Engineer: The target is a T9SS type A sorting domain-containing protein from Bacteroides, possibly a single domain of it: MYLSPNPTKGYCCIEGTDSEKIRDVKIFNLSGKIEREFFSNKFDISNMEKGIYLVQVSTENTRCSLKLVKE

The starting nanobody, numbered sequentially like the target, is: QVQLQESGGGLVQAGGSLRLSCAASGSDISNDILGWYRQAPGKEREFVATIDDDGYTDYADSVKGRFTISRDNAKNTVYLQMNSLKPEDTAVYYCAVIKLLSGSGDPYKIYWGQGTQVTVSS

Predicted starting complex, target first:
């Protein structure tokens, strides 16, 4: 499971998993606050500040944490 | 567990420079996000700079162009080069190691150093 593009200018897709199994996608800043929440393997963070973010992807059976760079 | 030891703080005149170092032990940090935060008296701890495992850097606007974060994975160490220091930069500086978690409720854990004082006199 990985994010593409990464770095992103806004649009991002979760790859390497079945998109129908994704339940939620939470984007945390490095202070631990949730900035955004999505419910799809594709999402857009164009309106977020440049920086490094943490993405928690929850599926039916697993939870995975990924790093995302927003340019 | 990871233990963090900051060094390089001190008293410096405005316009001067300092280089902070933070050595990690107990865990390899080559795959972690590393950072520097600071806390002035009476204020909340604030973001200063981060560097990720691929070398991507980010800075607070207040330090952009003056501070440079870097890492030396062979020495398990993160640095902060601080140039053109201002009295407003006076704070306790903390290094941070951010480790990603999977299979838990929390996406990460932050390990903090004990802090090093930086005092910038006018």
């Amino acid at each position: 499971m990985y994010l593409s593009p990464n770095p992103t200018k806004g649009y991002c897709c979760i790859e390497g998993t079945d998109s129908e199994k994704i339940r939620d996608v939470k984007i945390f800043n490095l202070s631990g606050k949730i900035e955004r929440e999505f419910f799809s393997n594709k999402f857009d963070i164009s309106n977020m500040e440049k920086g490094i973010y943490l993405v928690q992807v929850s599926t039916e059976n697993t939870r995975c944490s990924l790093k995302l760079v927003k340019e | 567990q990871v233990q963090l030891q900051e060094s390089g703080g001190g008293l410096v005149q405005a316009g001067g420079s300092l280089r902070l170092s933070c050595a990690a032990s107990g865990s390899d940090i080559s795959n972690d996000i590393l950072g520097w935060y600071r806390q002035a008296p009476g204020k909340e701890r604030e973001f200063v700079a981060t560097i990720d495992d691929d070398g991507y850097t980010d800075y607070a606007d207040s330090v952009k162009g003056r501070f440079t974060i870097s890492r030396d994975n062979a020495k398990n160490t993160v640095y902060l080069q601080m140039n053109s220091l201002k009295p407003e930069d006076t704070a306790v500086y903390y290094c941070a190691v951010i480790k990603l978690l999977s299979g838990s409720g929390d996406p990460y854990k932050i390990y903090w150093g004990q802090g090093t004082q930086v005092t910038v006199s006018s």

Analyst: All structures and binding outcomes here are computed, with no measurement to confirm them.

Engineer: What does S102->Y in the binder's CDR3 do?

Analyst: It is a predicted loss, so the starting design remains the parent. Serine only grazes target R63, C64 and S65, and tyrosine grazes just R63 and C64. The ring finds no packing partner, though that hardly explains the decline.

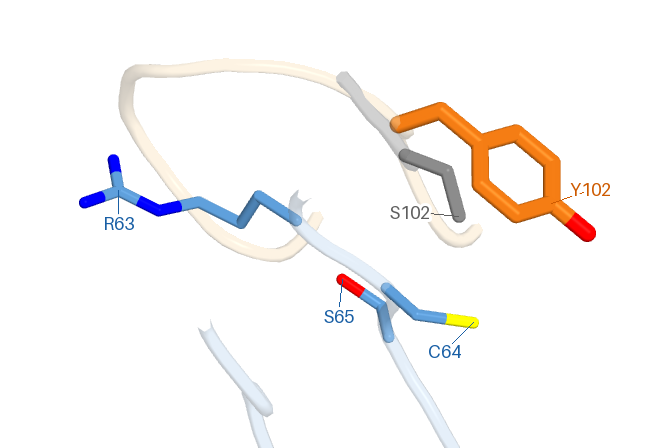
S102->Y near target R63, C64 and S65, with the old side chain gray, the new one orange and target residues blue. Only one of the repeated predictions is pictured each time, with dashes for its possible hydrogen bonds; the text counts only contacts that most of the models share.

Engineer: And L100->W, in the same loop?

Analyst: The calculation strongly disfavors it, and leucine stays. L100 nestles against target L54, S65 and L66, whereas the tryptophan candidate has no reliable pose. The indole may be too bulky for that spot.

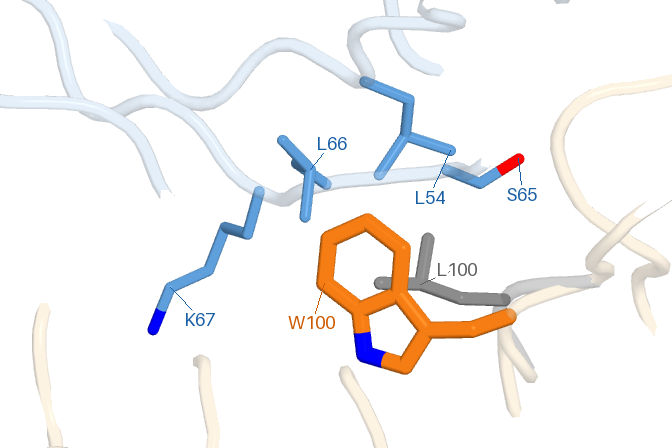
L100->W with target L54, S65, L66 and K67.

Engineer: What about D54->W in CDR2?

Analyst: That is predicted to be advantageous and becomes the parent. Aspartate's salt bridge to target K67 gives way to a ring lying against N6, P7, K67 and V69. Binder I98 loses its contact with target L30, but the broader packing probably compensates, especially as binder D52 and D53 already pair with K67.

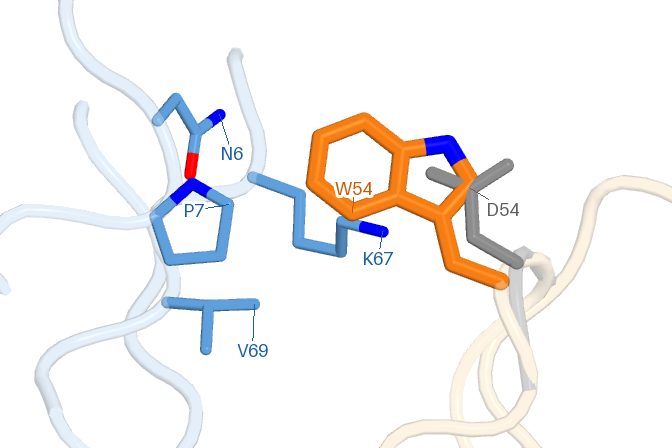
D54->W with target N6, P7, K67 and V69.

Engineer: How does D52->S, also in CDR2, fare?

Analyst: It is a large predicted loss and is dropped. D52 rests against target I52 and K67 and pairs with the lysine's charge. Neutral serine cannot form that salt bridge, which may be why no dependable pose emerges.

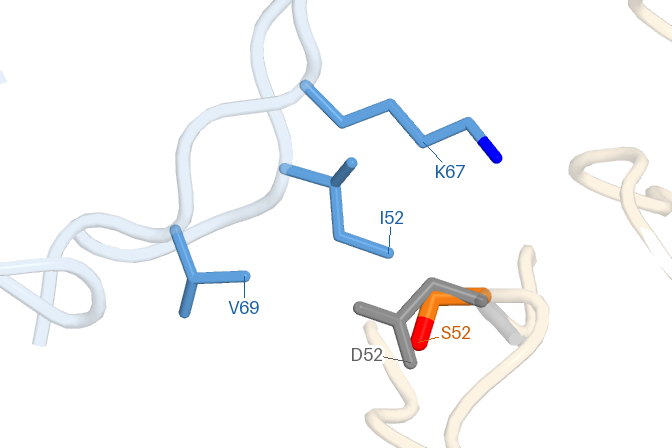
D52->S with target I52, K67 and V69.

Engineer: Suppose CDR3 takes P107->H and Y108->T together.

Analyst: The pair is predicted to be tolerated, without displacing the parent. Proline packs on target F28 and Q56 and makes a backbone hydrogen bond to S65, while histidine merely brushes R63 and S65. Tyrosine's contacts with G32 and L54 are replaced by a threonine hydrogen bond to S65. Other CDR3 backbone bonds disappear, but binder framework residue F47 gains packing on target L30 and S31, perhaps offsetting them.

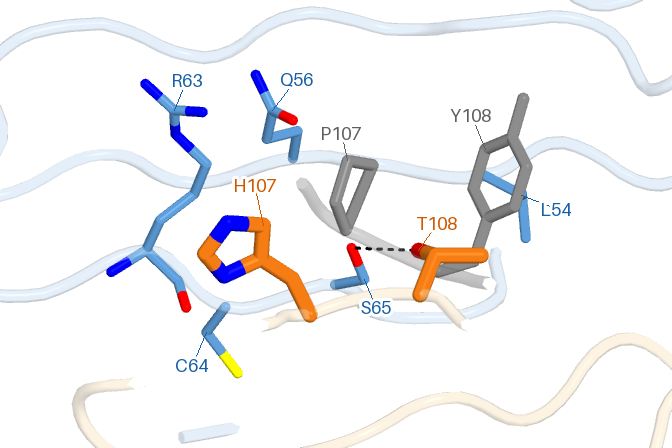
P107->H and Y108->T with target L54, Q56, R63, C64 and S65, the old binder overlaid on the new pose.

Engineer: What if I33->T in CDR1 is combined with P107->S?

Analyst: The modelled interaction gets much weaker, and neither is kept. In the parent, I33 leans on target K67 and P107 on F28 and Q56. The candidate cannot be placed with confidence. Both replacements are more polar and may give up that packing, but their effects cannot be separated.

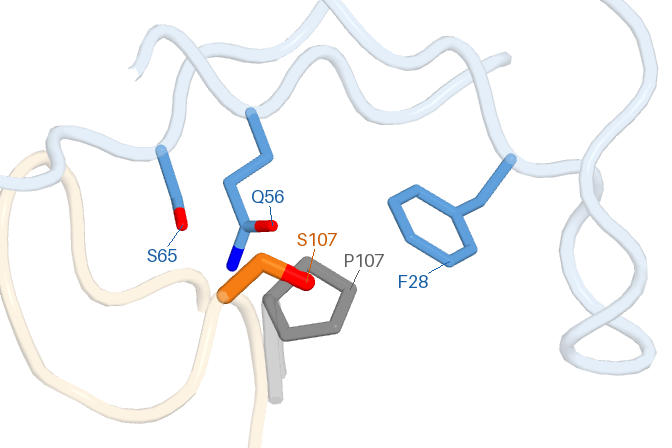
P107->S with target F28, Q56 and S65, the variant overlaid on the parent's pose.

Engineer: How about Y108->F with I110->W in CDR3?

Analyst: The calculation favors them, and both enter the parent. Position 108 loses its hydrogen bond to the backbone of target G32, and the phenyl ring sits against F28 and L54. I110 has no stable contact, whereas tryptophan reaches target L30. Covering these hydrophobic residues plausibly outweighs the loss of binder G105's bond to Q56 and P107's packing on F28, though neither change earns the credit alone.

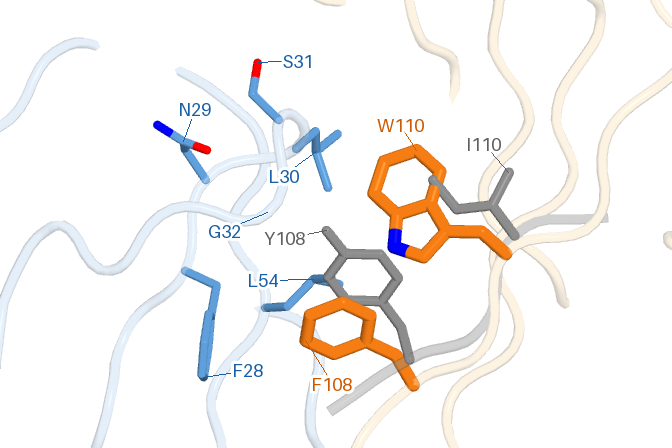
Y108->F and I110->W with target F28, L30, G32 and L54.

Engineer: What happens with D58->E in CDR2 plus L100->E?

Analyst: They are predicted to be very damaging, so the parent stands. D58 only skirts target K50, G51 and I52, and the longer glutamate hydrogen-bonds to the I52 backbone. But leucine's packing on S65, L66 and K67 dwindles to glancing contact, and binder L101 and P107 lose their backbone bonds to S65. A charge in leucine's place is the likelier cause, although the pairing leaves that open.

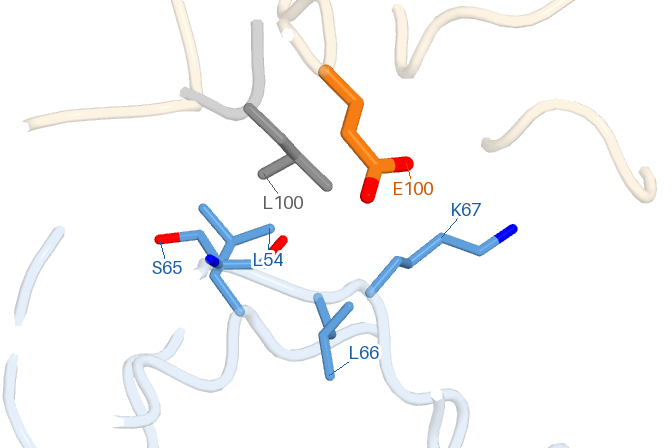
L100->E with target L54, S65, L66 and K67.

Engineer: And L101->F with D106->P, both in CDR3?

Analyst: That is a predicted gain, and both carry forward. Position 101 keeps its backbone bond to target S65, while 106 goes from no steady contact to skimming R63. The new interactions arise elsewhere: binder S102 hydrogen-bonds to the S65 backbone, G103 bonds further with R63, and D58 packs on G51. Proline may stiffen the loop in a useful shape, but phenylalanine could contribute too.

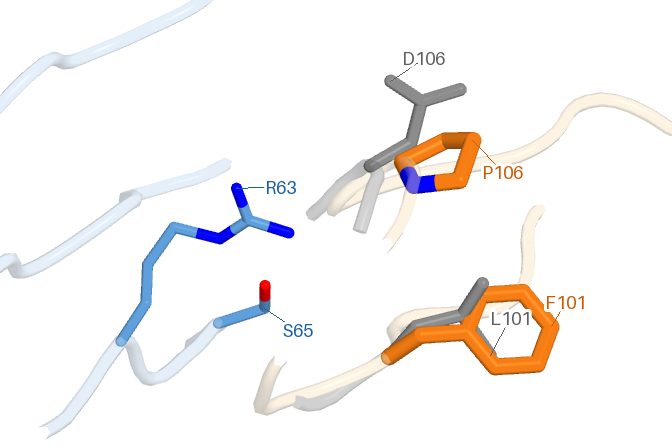
L101->F and D106->P with target R63 and S65.

Engineer: What does D52->S do in this parent?

Analyst: Again it is strongly disfavored and discarded. This time there is a pose, in which serine loses the salt bridge and packing with target K67 and scarcely reaches I52. Binder W54 and Y56 also lose contact with target N6 and P7, respectively. Despite a new backbone bond from binder N31 to K67, CDR2 seems to need the aspartate as an anchor.

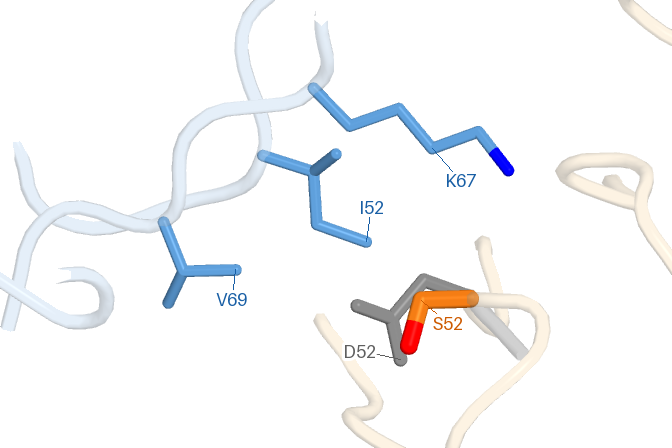
D52->S in the later parent, with target I52, K67 and V69.

Engineer: Does S104->R in CDR3 matter?

Analyst: It is predicted to be about neutral, and serine stays. Either residue makes only marginal contact with target R63, so the added charge probably has little to act on.

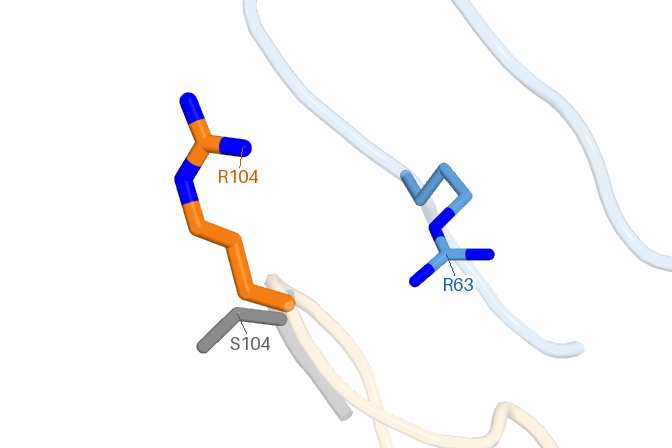
S104->R beside target R63.

Engineer: What about T50->S in CDR2?

Analyst: The modelled interaction gets stronger, making this the parent. Threonine packs on target L30, while serine only lightly touches L30 and I52. Meanwhile binder I33 gains packing on I52, and I98 regains L30. Removing a methyl group may let these neighbors settle closer.

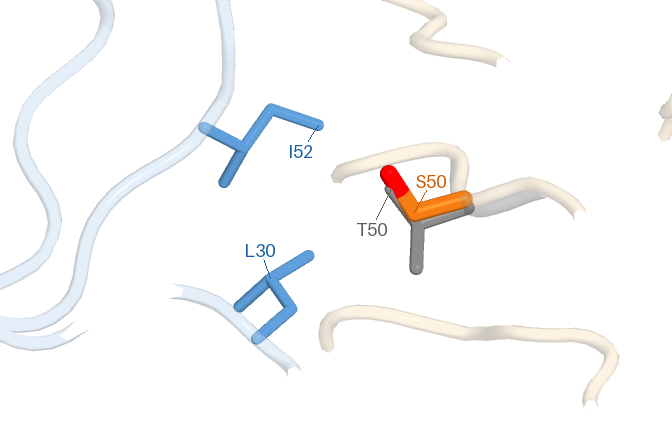
T50->S with target L30 and I52.

Engineer: And I33->F in CDR1?

Analyst: It is predicted to be very damaging and is not kept. Phenylalanine retains isoleucine's contacts with target I52 and K67 and adds L54. However, binder W54 comes away from P7 and V69, and I98 from L30. The larger ring appears to win its contact by pushing other side chains off the target.

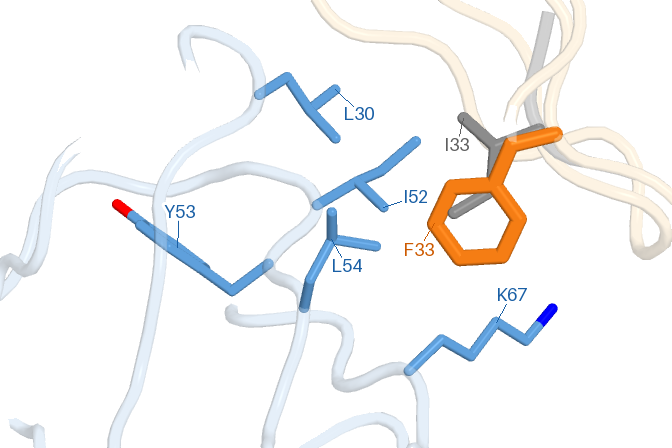
I33->F with target L30, I52, L54 and K67.

Engineer: What if F108->Y restores the original residue there?

Analyst: The calculation disfavors it, so phenylalanine stays. F108 lies against target F28, L54, V55, Q56 and S65, while tyrosine keeps F28 and L54 and shifts toward G32. Binder G105 and P107 recover their earlier contacts, but I98 loses L30 and L54, and L100 loses K67. This isolates position 108 and suggests that the hydroxyl prevents the better fit.

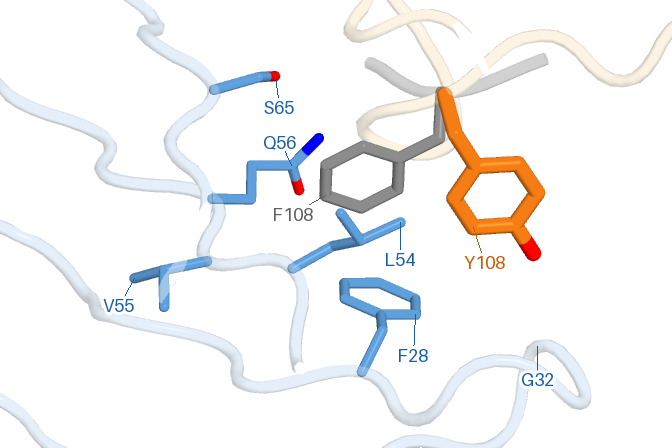
F108->Y with target F28, G32, L54, V55, Q56 and S65.

Engineer: How does D52->K in CDR2 compare?

Analyst: It brings a large predicted loss, and aspartate remains. Lysine packs on target K67 and V69, but puts a positive charge beside K67 where the salt bridge was. Binder W54 also loses N6 and K67. Repulsion may contribute, though the serine results suggest that removing the acid is costly enough.

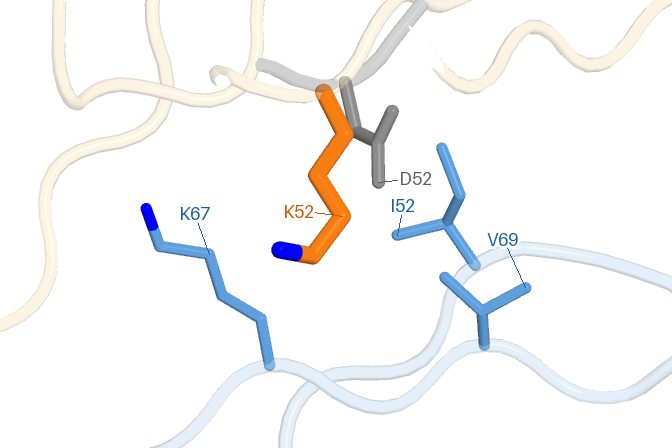
D52->K with target I52, K67 and V69.

Engineer: And W54->E together with D58->S in CDR2?

Analyst: They are predicted to be tolerated, with no gain, so the parent is retained. Glutamate trades tryptophan's packing on target N6, P7, K67 and V69 for a salt bridge to K67. Serine loosens position 58's contact with G51, and binder I98 loses L30. The contacts don't fully explain the tie, since tryptophan is favored over aspartate earlier. Glutamate's longer reach or the accompanying serine could matter.

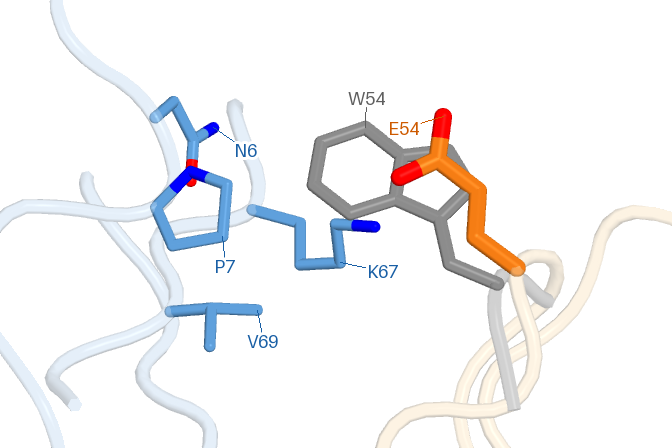
W54->E with target N6, P7, K67 and V69.

Engineer: Which design is best overall?

Analyst: The one carrying T50->S, D54->W, L101->F, D106->P, Y108->F and I110->W. It has a confidently modelled interface and is predicted to bind far better than the start: QVQLQESGGGLVQAGGSLRLSCAASGSDISNDILGWYRQAPGKEREFVASIDDWGYTDYADSVKGRFTISRDNAKNTVYLQMNSLKPEDTAVYYCAVIKLFSGSGPPFKWYWGQGTQVTVSS

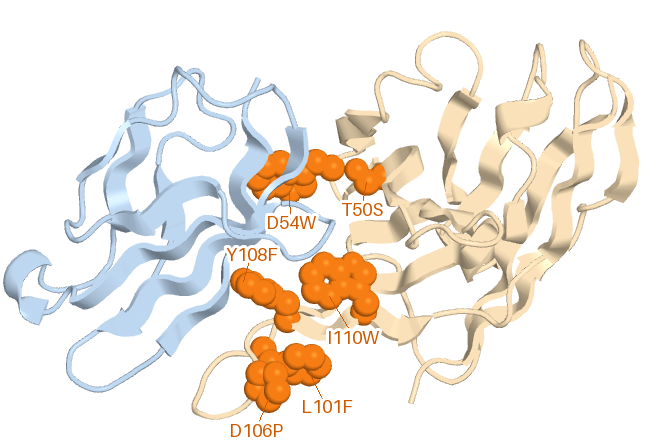
The final complex, with the target pale blue, the binder pale orange and side chains that differ from the start as orange spheres.

Engineer: So what does this target want from a binder?

Analyst: Around target K67, the predictions favor an acid at binder position 52, with D53 also forming a salt bridge. Tryptophan at 54 covers the nearby P7 and V69, although glutamate is tolerated there alongside S58.

They also favor well-fitted hydrophobic side chains over target F28, L30, I52, L54 and L66: isoleucine at binder 33 and 98, leucine at 100 and phenylalanine at 108, joined by W110, with a small serine at 50. CDR3 hydrogen bonds to target R63 and S65 complete the interface, while the side chain at 104 seems to matter little.

The calculations argue against removing or reversing the charge at binder 52, putting bulky rings at 33 or 100, using tyrosine at 102 or 108, and probably placing a charge at 100.